Student: The target is an excisionase from the Terrabacteria group: MSIFVNDTLLTREEAAAKLAVSTQRVSALCSNHLLTTYTFGSRKILISLDSVNRYKQQNSKSGRAYAPLLAFATLFMLSGCEVSWINRQQKYRIEEYLQSITPQELVNRSKNRAKTMEYWCRKSRLVGLSKHLILSAATGNMHSQFQLIKTDKIEGYVSSNNLEDLINEFHLKDKEDGVDSSIINVKLRVIEDYKVFDFIRQNVSSRITEETRATSTKSFMPIAVCAADLAESLDVRERQAGLSKLSELLTKYNLTK

The starting nanobody, numbered sequentially along its chain, is: QVQLQESGGGLVQAGGSLRLSCAASGGILSIAYMGWFRQAPGKEREFVAASRRLGPDTYYADSVRGRFTISRDNAKNTVYLEMNSLKPEDTAVYYCAALENAFLSVRVPGNYDFWGQGTQVTVSS

Computed backbone of the complex, before any changes:
């Protein structure tokens, strides 16, 4: 039993209301030591308001994330890319933001840049599919730049305007087609607004050099986008590699500004 | 290896219409665009029109905009060029071409990876 309580104490129901979750969820948070509890009498359990507020602050999900254009602008600027779709006030605010944020905060702030769709695709079709995407780090050739083991999986960005045609042409199957999550080998990051996709496409196209044109038919997102994509992975090694790369990029960005 | 076969060329009077077809076979899954170029005697090969294979995007040279229409039938892996209001200046060998890289300009002949043998279009006055 705690000796001193210098904090406002809540019932389970009050904590659930403040977190907008069920009392069952609050009980799970308490049992996992994510909320601080105090036991009074034989059965009365109360919850620290400070711990609820700290949990809320660390796990806020609404109103904080950038809209897609600003999310991509931030990641492109961190990658050293010119960004044509924002005004000078937005650019200044992003520059200030990049001076003071952590890798995890950047991942959270940019999380709404696209909708993620997962598919299975026959292995023989993966090379062809990859040529229609702006590829990310989960694509096998890109894994080596993050010191990760190469895989046969691909991840990349596509416009919603092209999604149906890609699904039909490559016979992409998802969980509604009965595909088990263990065999998923394609992650499409769908940009729903064509204007957003077009700005990204034009920037990627403008960076194709004469040498890369002659030797490569694939296009990749800037490194910070790839790193943010990895940092969202369920695989711990990918997540750590993405966060480590974002940390490196933020350090370099702040040394050169 | 992608193979392209044109058809539909011929002789037509000025103001007439003609429809070109290009059927693609082989490794088409990697093809982002299919397009048409033309080459008149003594001139360089010039862009006419292109269509994205997997999506709605189409592109035209200014000289043919409003007169030519590119369309596709993905079930047949075929692209079409419907040519209306033909002029003697449209006389050329028309080539079908395929471009793998979705992020290169469709207007530059050197960006295209595969070419058909061409079909003659002659517009008489």
């Amino acid at each position: 039993m705690s000796i001193f309580v210098n904090d406002t104490l809540l019932t389970r129901e009050e904590a659930a209301a403040k977190l907008a979750v069920s009392t069952q969820r609050v009980s799970a948070l308490c049992s996992n030591h994510l909320l601080t509890t105090y036991t009074f009498g034989s059965r009365k359990i109360l919850i620290s308001l400070d711990s609820v507020n700290r949990y809320k602050q660390q796990n806020s999900k609404s109103g904080r994330a950038y809209a897609p254009l600003l999310a991509f602008a931030t990641l492109f600027m961190l990658s050293g890319c010119e960004v044509s779709w924002i005004n000078r006030q937005q650019k200044y605010r992003i520059e200030e933001y990049l001076q003071s944020i952590t890798p995890q905060e950047l991942v959270n702030r940019s999380k709404n840049r696209a909708k993620t769709m997962e598919y299975w695709c026959r292995k023989s079709r993966l090379v062809g599919l990859s040529k229609h995407l702006i590829l990310s780090a989960a694509t096998g050739n890109m894994h080596s730049q993050f010191q990760l083991i190469k895989t046969d999986k691909i991840e990349g960005y596509v416009s919603s305007n092209n999604l149906e045609d890609l699904i039909n042409e490559f016979h992409l199957k998802d969980k509604e087609d009965g595909v088990d999550s263990s065999i998923i080998n394609v992650k499409l990051r769908v940009i729903e607004d064509y204007k957003v996709f077009d700005f990204i496409r034009q920037n990627v196209s403008s960076r194709i050099t004469e040498e890369t044109r002659a030797t490569s038919t694939k296009s990749f997102m800037p490194i910070a986008v790839c790193a943010a994509d990895l940092a969202e992975s369920l695989d711990v090694r990918e997540r750590q590699a993405g966060l480590s790369k974002l940390s490196e990029l933020l350090t370099k960005y702040n040394l050169t500004k | 290896q992608v193979q392209l076969q044109e058809s539909g060329g011929g002789l037509v009077q000025a103001g007439g219409s003609l429809r070109l077809s290009c059927a693609a076979s082989g490794g088409i899954l990697s093809i982002a665009y299919m397009g048409w170029f033309r080459q008149a005697p003594g001139k360089e090969r010039e862009f006419v029109a292109a269509s994205r294979r997997l999506g709605p995007d189409t592109y035209y040279a200014d000289s043919v905009r409003g007169r030519f229409t590119i369309s596709r039938d993905n079930a047949k892996n075929t692209v079409y060029l419907e040519m209306n209001s033909l002029k003697p200046e449209d006389t050329a060998v028309y080539y079908c071409a395929a471009l793998e890289n979705a992020f290169l300009s469709v207007r530059v002949p050197g960006n295209y990876d595969f070419w058909g043998q061409g079909t003659q279009v002659t517009v008489s006055s």

Tutor: All structures and binding outcomes here are computed predictions, with no experiment behind them.

Student: Does A32L, in CDR1, leave the binder's affinity intact?

Tutor: No, predicted affinity drops. A32 only grazes the target's H132, and with leucine there is no reliably placed complex. Leucine may be too large here.

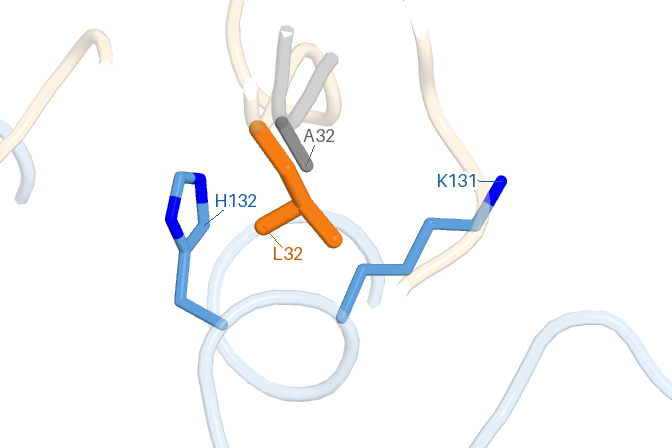
A32L beside target K131 and H132, with the old side chain gray, the new one orange and target residues blue. Only one of the repeated predictions is pictured each time, with dashes for its possible hydrogen bonds; the text goes by what most predictions agree on, which may be fewer bonds.

Student: Before I put D57W on the order sheet, does it hurt binding?

Tutor: Yes, modelled binding suffers. D57, in CDR2, lightly brushes the target's Y194. The mutant has no convincing binding position, perhaps because the bulky indole is hard to accommodate.

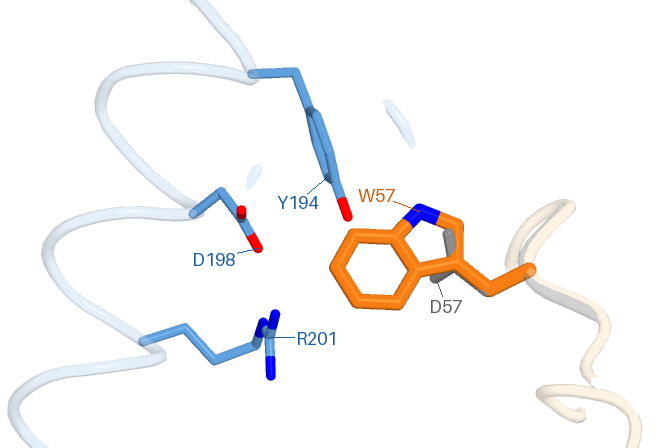
D57W laid onto the template's pose, near target Y194, D198 and R201.

Student: Does F103Y, in CDR3, sacrifice binding strength?

Tutor: No, predicted strength improves greatly. Phenylalanine lies against target L133, I134, R201 and S219, with a backbone hydrogen bond to S205; tyrosine instead meets I208 and F220. Hydrogen bonds appear elsewhere, from binder R52, Y59 and A102 to target N162, Y194 and K131 respectively, so the gain may come from the whole interface settling differently. This mutant becomes the template.

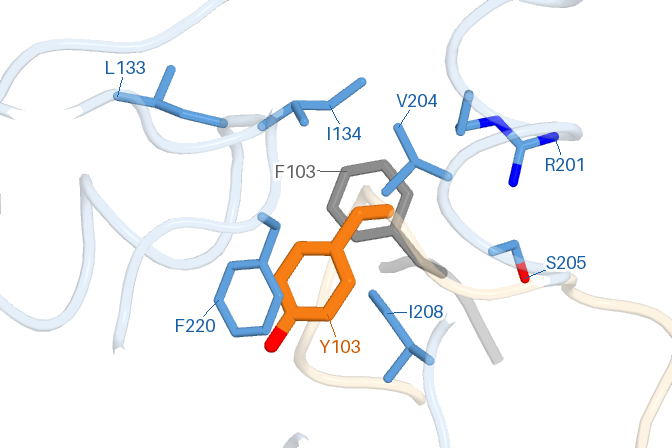
F103Y among target L133, I134, R201, V204, S205, I208 and F220.

Student: How does A32V look for binding?

Tutor: Promising: computed binding improves. Valine rests against target K131 and H132, which alanine hardly reaches. Binder A102 also gains contact with target L133, though binder Y59 loses its hydrogen bond. Valine plausibly fills a space too small for leucine, although leucine's result comes from a different template. A32V is carried forward.

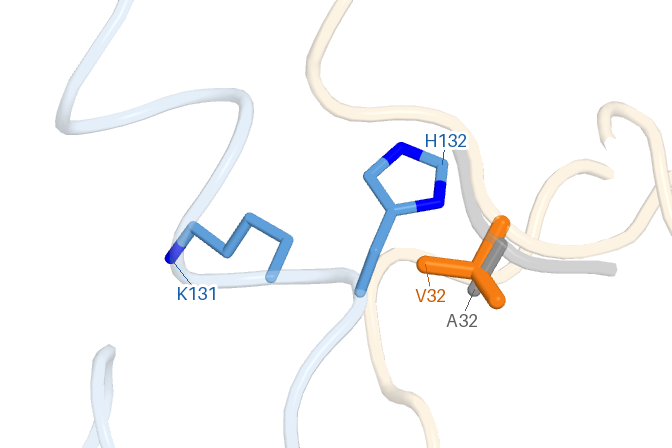
A32V beside target K131 and H132.

Student: Rate Y103H: helps, hurts, or neutral?

Tutor: Neutral, by prediction. Histidine keeps contact with target K218 and S219, trades I208 for I134 and V204, and hydrogen-bonds to the K218 backbone. Another polar ring apparently serves about as well, and the template keeps tyrosine.

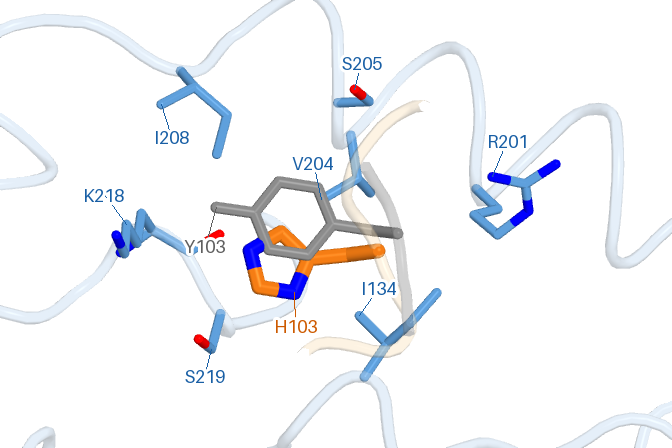
Y103H among target I134, V204, I208, K218 and S219.

Student: Does S30G, in CDR1, leave affinity intact?

Tutor: Yes, expected affinity is intact. Both residues only skim target G128, K131 and H132, suggesting that the hydroxyl contributes little. Binder E100 gains a salt bridge to target K131 without clear benefit, so serine stays.

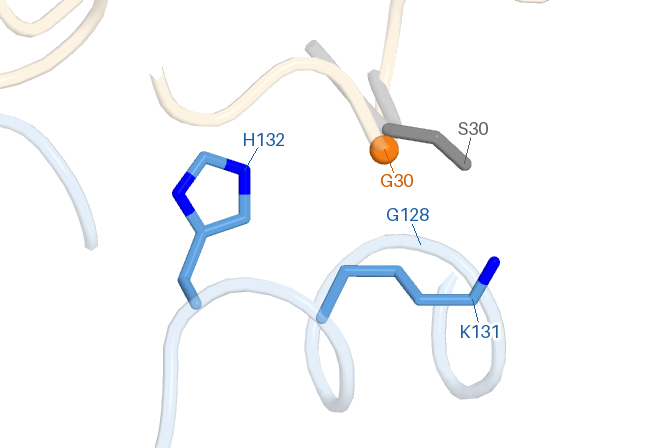
S30G near target G128, K131 and H132.

Student: Before I order S30I, does it hurt binding?

Tutor: Yes, predicted binding suffers. Isoleucine makes fuller contact with target K131 than serine does, and binder E100 again pairs with that lysine. These added contacts don't explain the loss.

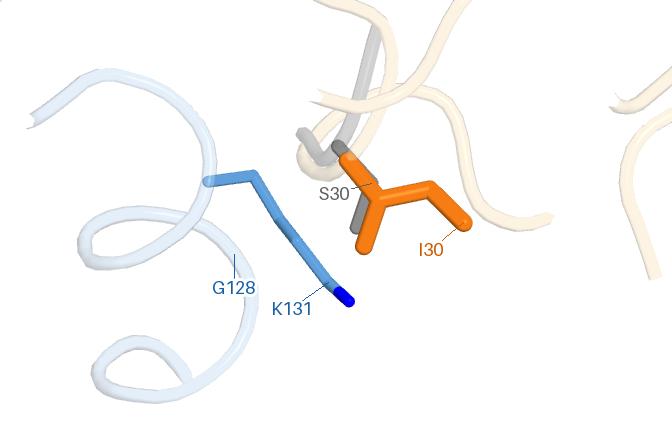
S30I near target G128 and K131.

Student: Does I31K sacrifice binding strength?

Tutor: Yes, a great deal of predicted strength. This CDR1 isoleucine scarcely meets target H132, yet the mutant yields no dependable complex. Perhaps isoleucine supports the loop's shape in a way that charged lysine cannot.

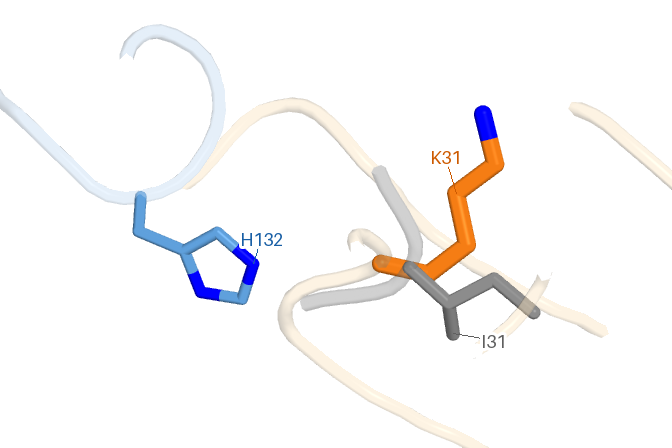
I31K laid onto the template's pose, near target H132.

Student: How does P56T, in CDR2, look for binding?

Tutor: Unremarkable, with modelled binding about unchanged. Proline leans on target N161, whereas threonine hydrogen-bonds to it. Binder L54 gains contact with target L166 but loses its backbone bond to N162. These shifts may cancel, and proline stays.

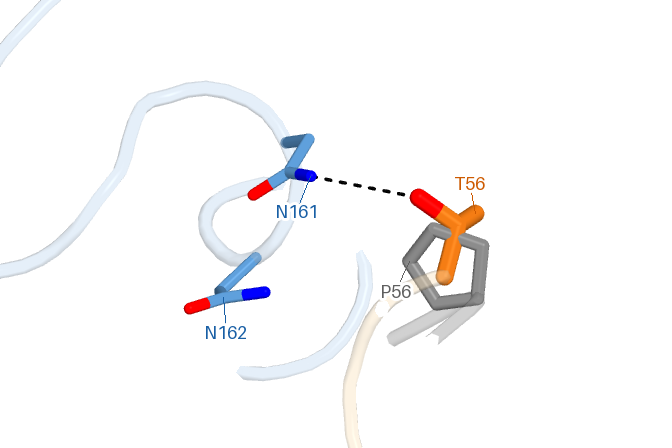
P56T beside target N161 and N162.

Student: Rate A102L, in CDR3: helps, hurts, or neutral?

Tutor: It helps predicted binding. Alanine touches target H132 and L133 and shares a backbone hydrogen bond with K131. Leucine keeps only L133 of these, but reaches R201 and bonds to it through its own backbone. Binder Y103 gains target I134 and R201, and binder L54 gains L166, while binder R52 lets go of N162. The larger nonpolar side chain probably seats CDR3 better. A102L joins the template.

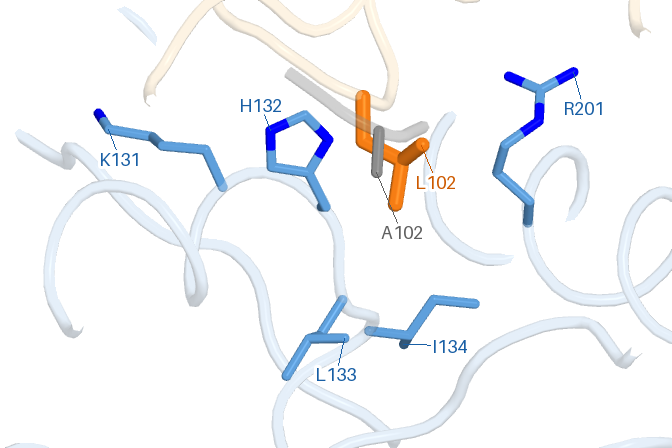
A102L among target K131, H132, L133, I134 and R201.

Student: Does I28V leave affinity intact?

Tutor: Yes, computed affinity holds. Either residue at this CDR1 position makes only glancing contact with target E169, so the lost carbon seems unimportant. The template keeps isoleucine.

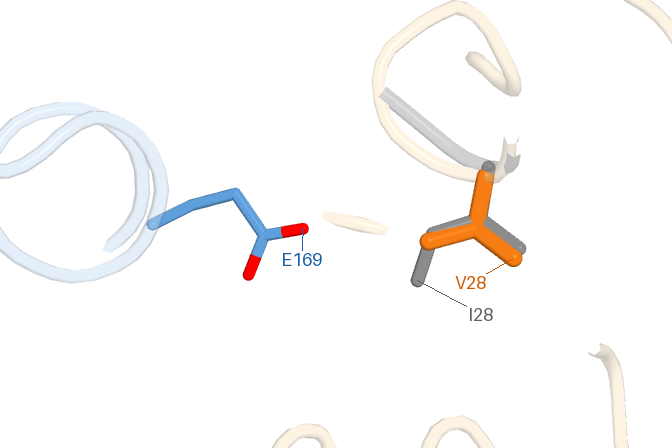
I28V near target E169.

Student: Before L29I goes on the order sheet, does it hurt binding?

Tutor: Yes, binding is expected to suffer. In CDR1, leucine nestles against target R125, E169 and F170. Isoleucine keeps F170 and the backbone hydrogen bond to H132, but exchanges R125 and E169 for G128. Branching nearer the backbone seems to fit this patch less well.

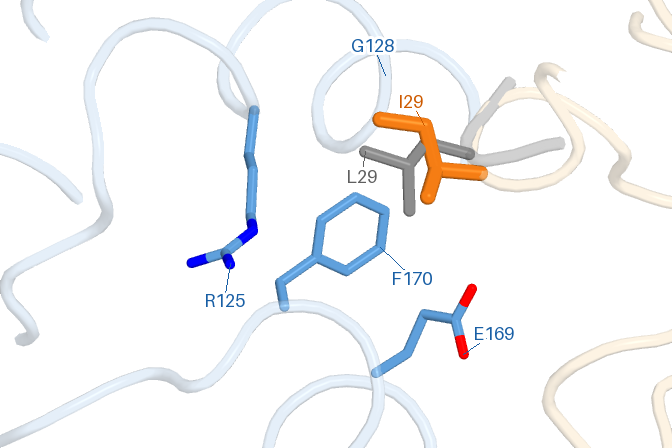
L29I among target R125, G128, E169 and F170.

Student: Does L102R sacrifice binding strength?

Tutor: Yes, predicted strength falls sharply. Leucine sits against target L133 and R201, while the mutant has no trustworthy placement. A positive charge is probably unwelcome between a nonpolar residue and another arginine.

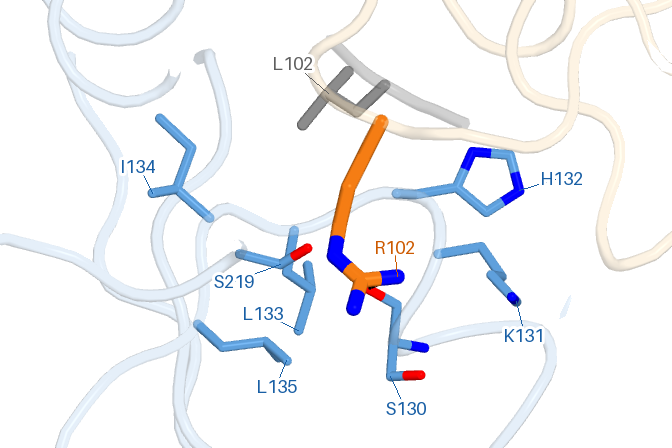
L102R near target K131, H132, L133, I134 and L135.

Student: How does L29F look for binding?

Tutor: Poor; modelled binding deteriorates. Phenylalanine retains leucine's contacts with target R125, E169, F170 and H132, so the contacts offer no explanation. Together with L29I, it suggests that leucine's particular shape matters.

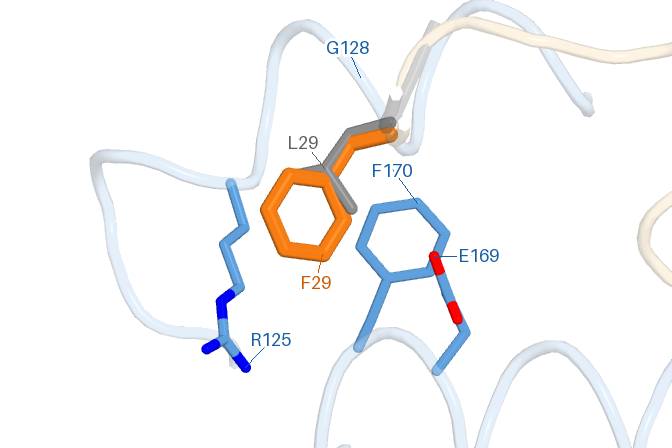
L29F among target R125, G128, E169 and F170.

Student: Rate Y103A: helps, hurts, or neutral?

Tutor: It hurts badly in the prediction. Tyrosine now spans target I134, R201, V204, S205, I208 and S219. With alanine the binder sits differently, and this residue meets H132, L133 and I134. The ring likely anchors CDR3 across a surface that a methyl group cannot cover.

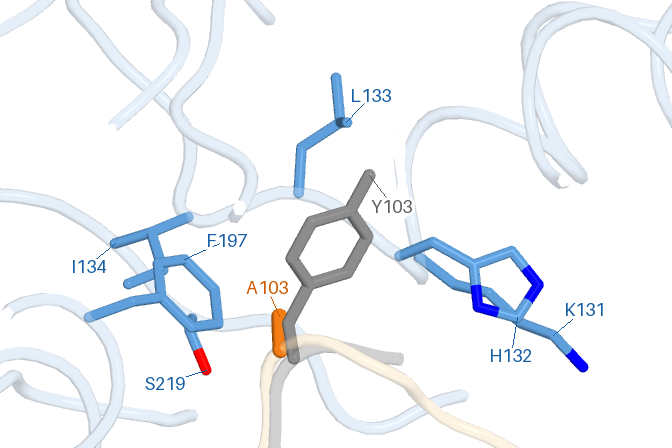
Y103A with the old binder laid onto the new pose, near target H132, L133 and I134.

Student: Does S30E leave affinity intact?

Tutor: No, predicted affinity drops. Glutamate forms a salt bridge with target K131, which serine only skims. Despite some other gains, binder L29 loses target R125, binder L104 loses R213, and binder R52 loses its bond to the H132 backbone. As with isoleucine, a larger residue here may cost more than its contact returns.

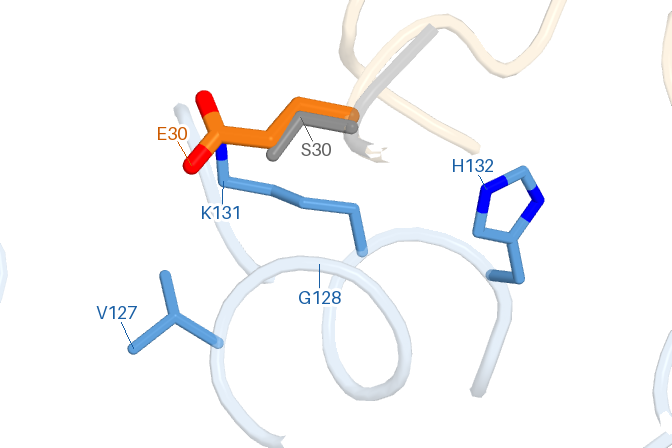
S30E near target V127, G128, K131 and H132.

Student: Before I order L54D, in CDR2, does it hurt binding?

Tutor: Yes, computed binding suffers severely. Leucine is tucked among target H132, D165, L166, E169 and F170, and no credible complex emerges with aspartate. The likely cause is lost nonpolar packing plus a negative charge beside two acidic residues.

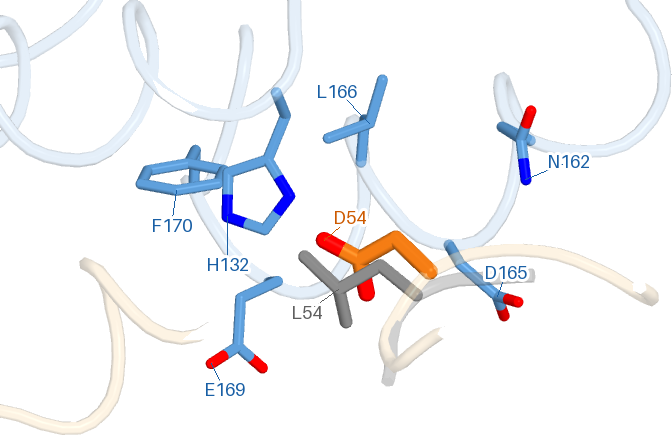
L54D laid onto the template's pose, among target H132, N162, D165, L166, E169 and F170.

Student: Which design comes out best overall?

Tutor: A32V/A102L/F103Y, which has a confidently modelled interface and is predicted to bind far better than the start: QVQLQESGGGLVQAGGSLRLSCAASGGILSIVYMGWFRQAPGKEREFVAASRRLGPDTYYADSVRGRFTISRDNAKNTVYLEMNSLKPEDTAVYYCAALENLYLSVRVPGNYDFWGQGTQVTVSS

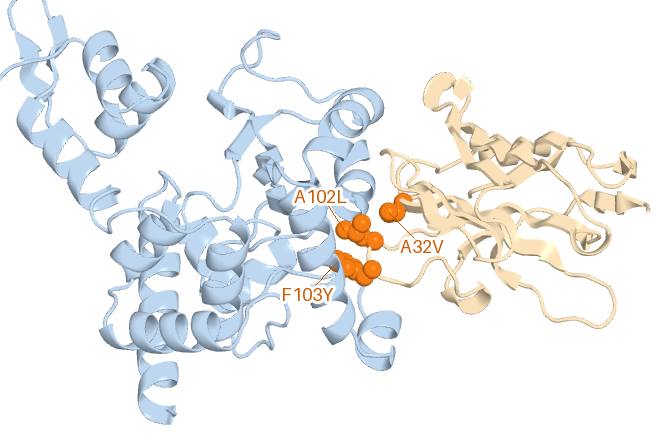
The whole final complex, with the target pale blue, the binder pale orange and the side chains of A32V/A102L/F103Y as orange spheres.

Student: So what does this target want from a binder?

Tutor: The predictions favor well-fitted, largely nonpolar contacts from all three loops. In CDR3, that means leucine at 102 against target L133 and R201, and a polar ring at 103, tyrosine or histidine, near I134, V204 and S219. In CDR1, they favor leucine at 29 against target R125, E169 and F170, a small residue at 30, isoleucine retained at 31, and valine at 32 against K131.

In CDR2, they favor leucine at 54 against target L166 and F170. Around it, binder R53 and framework R72 form salt bridges with target E169 and D165, though no mutant tests those pairs, and binder D57 hydrogen-bonds to target Y194. Binder positions 28 and 56 tolerate valine and threonine respectively.

The predictions argue most strongly against the charged replacements I31K, L54D and L102R, and against removing the ring at 103. They also disfavor reshaping L29, enlarging S30, and placing leucine at 32 or tryptophan at 57. An added contact, even a salt bridge, does not by itself improve predicted binding.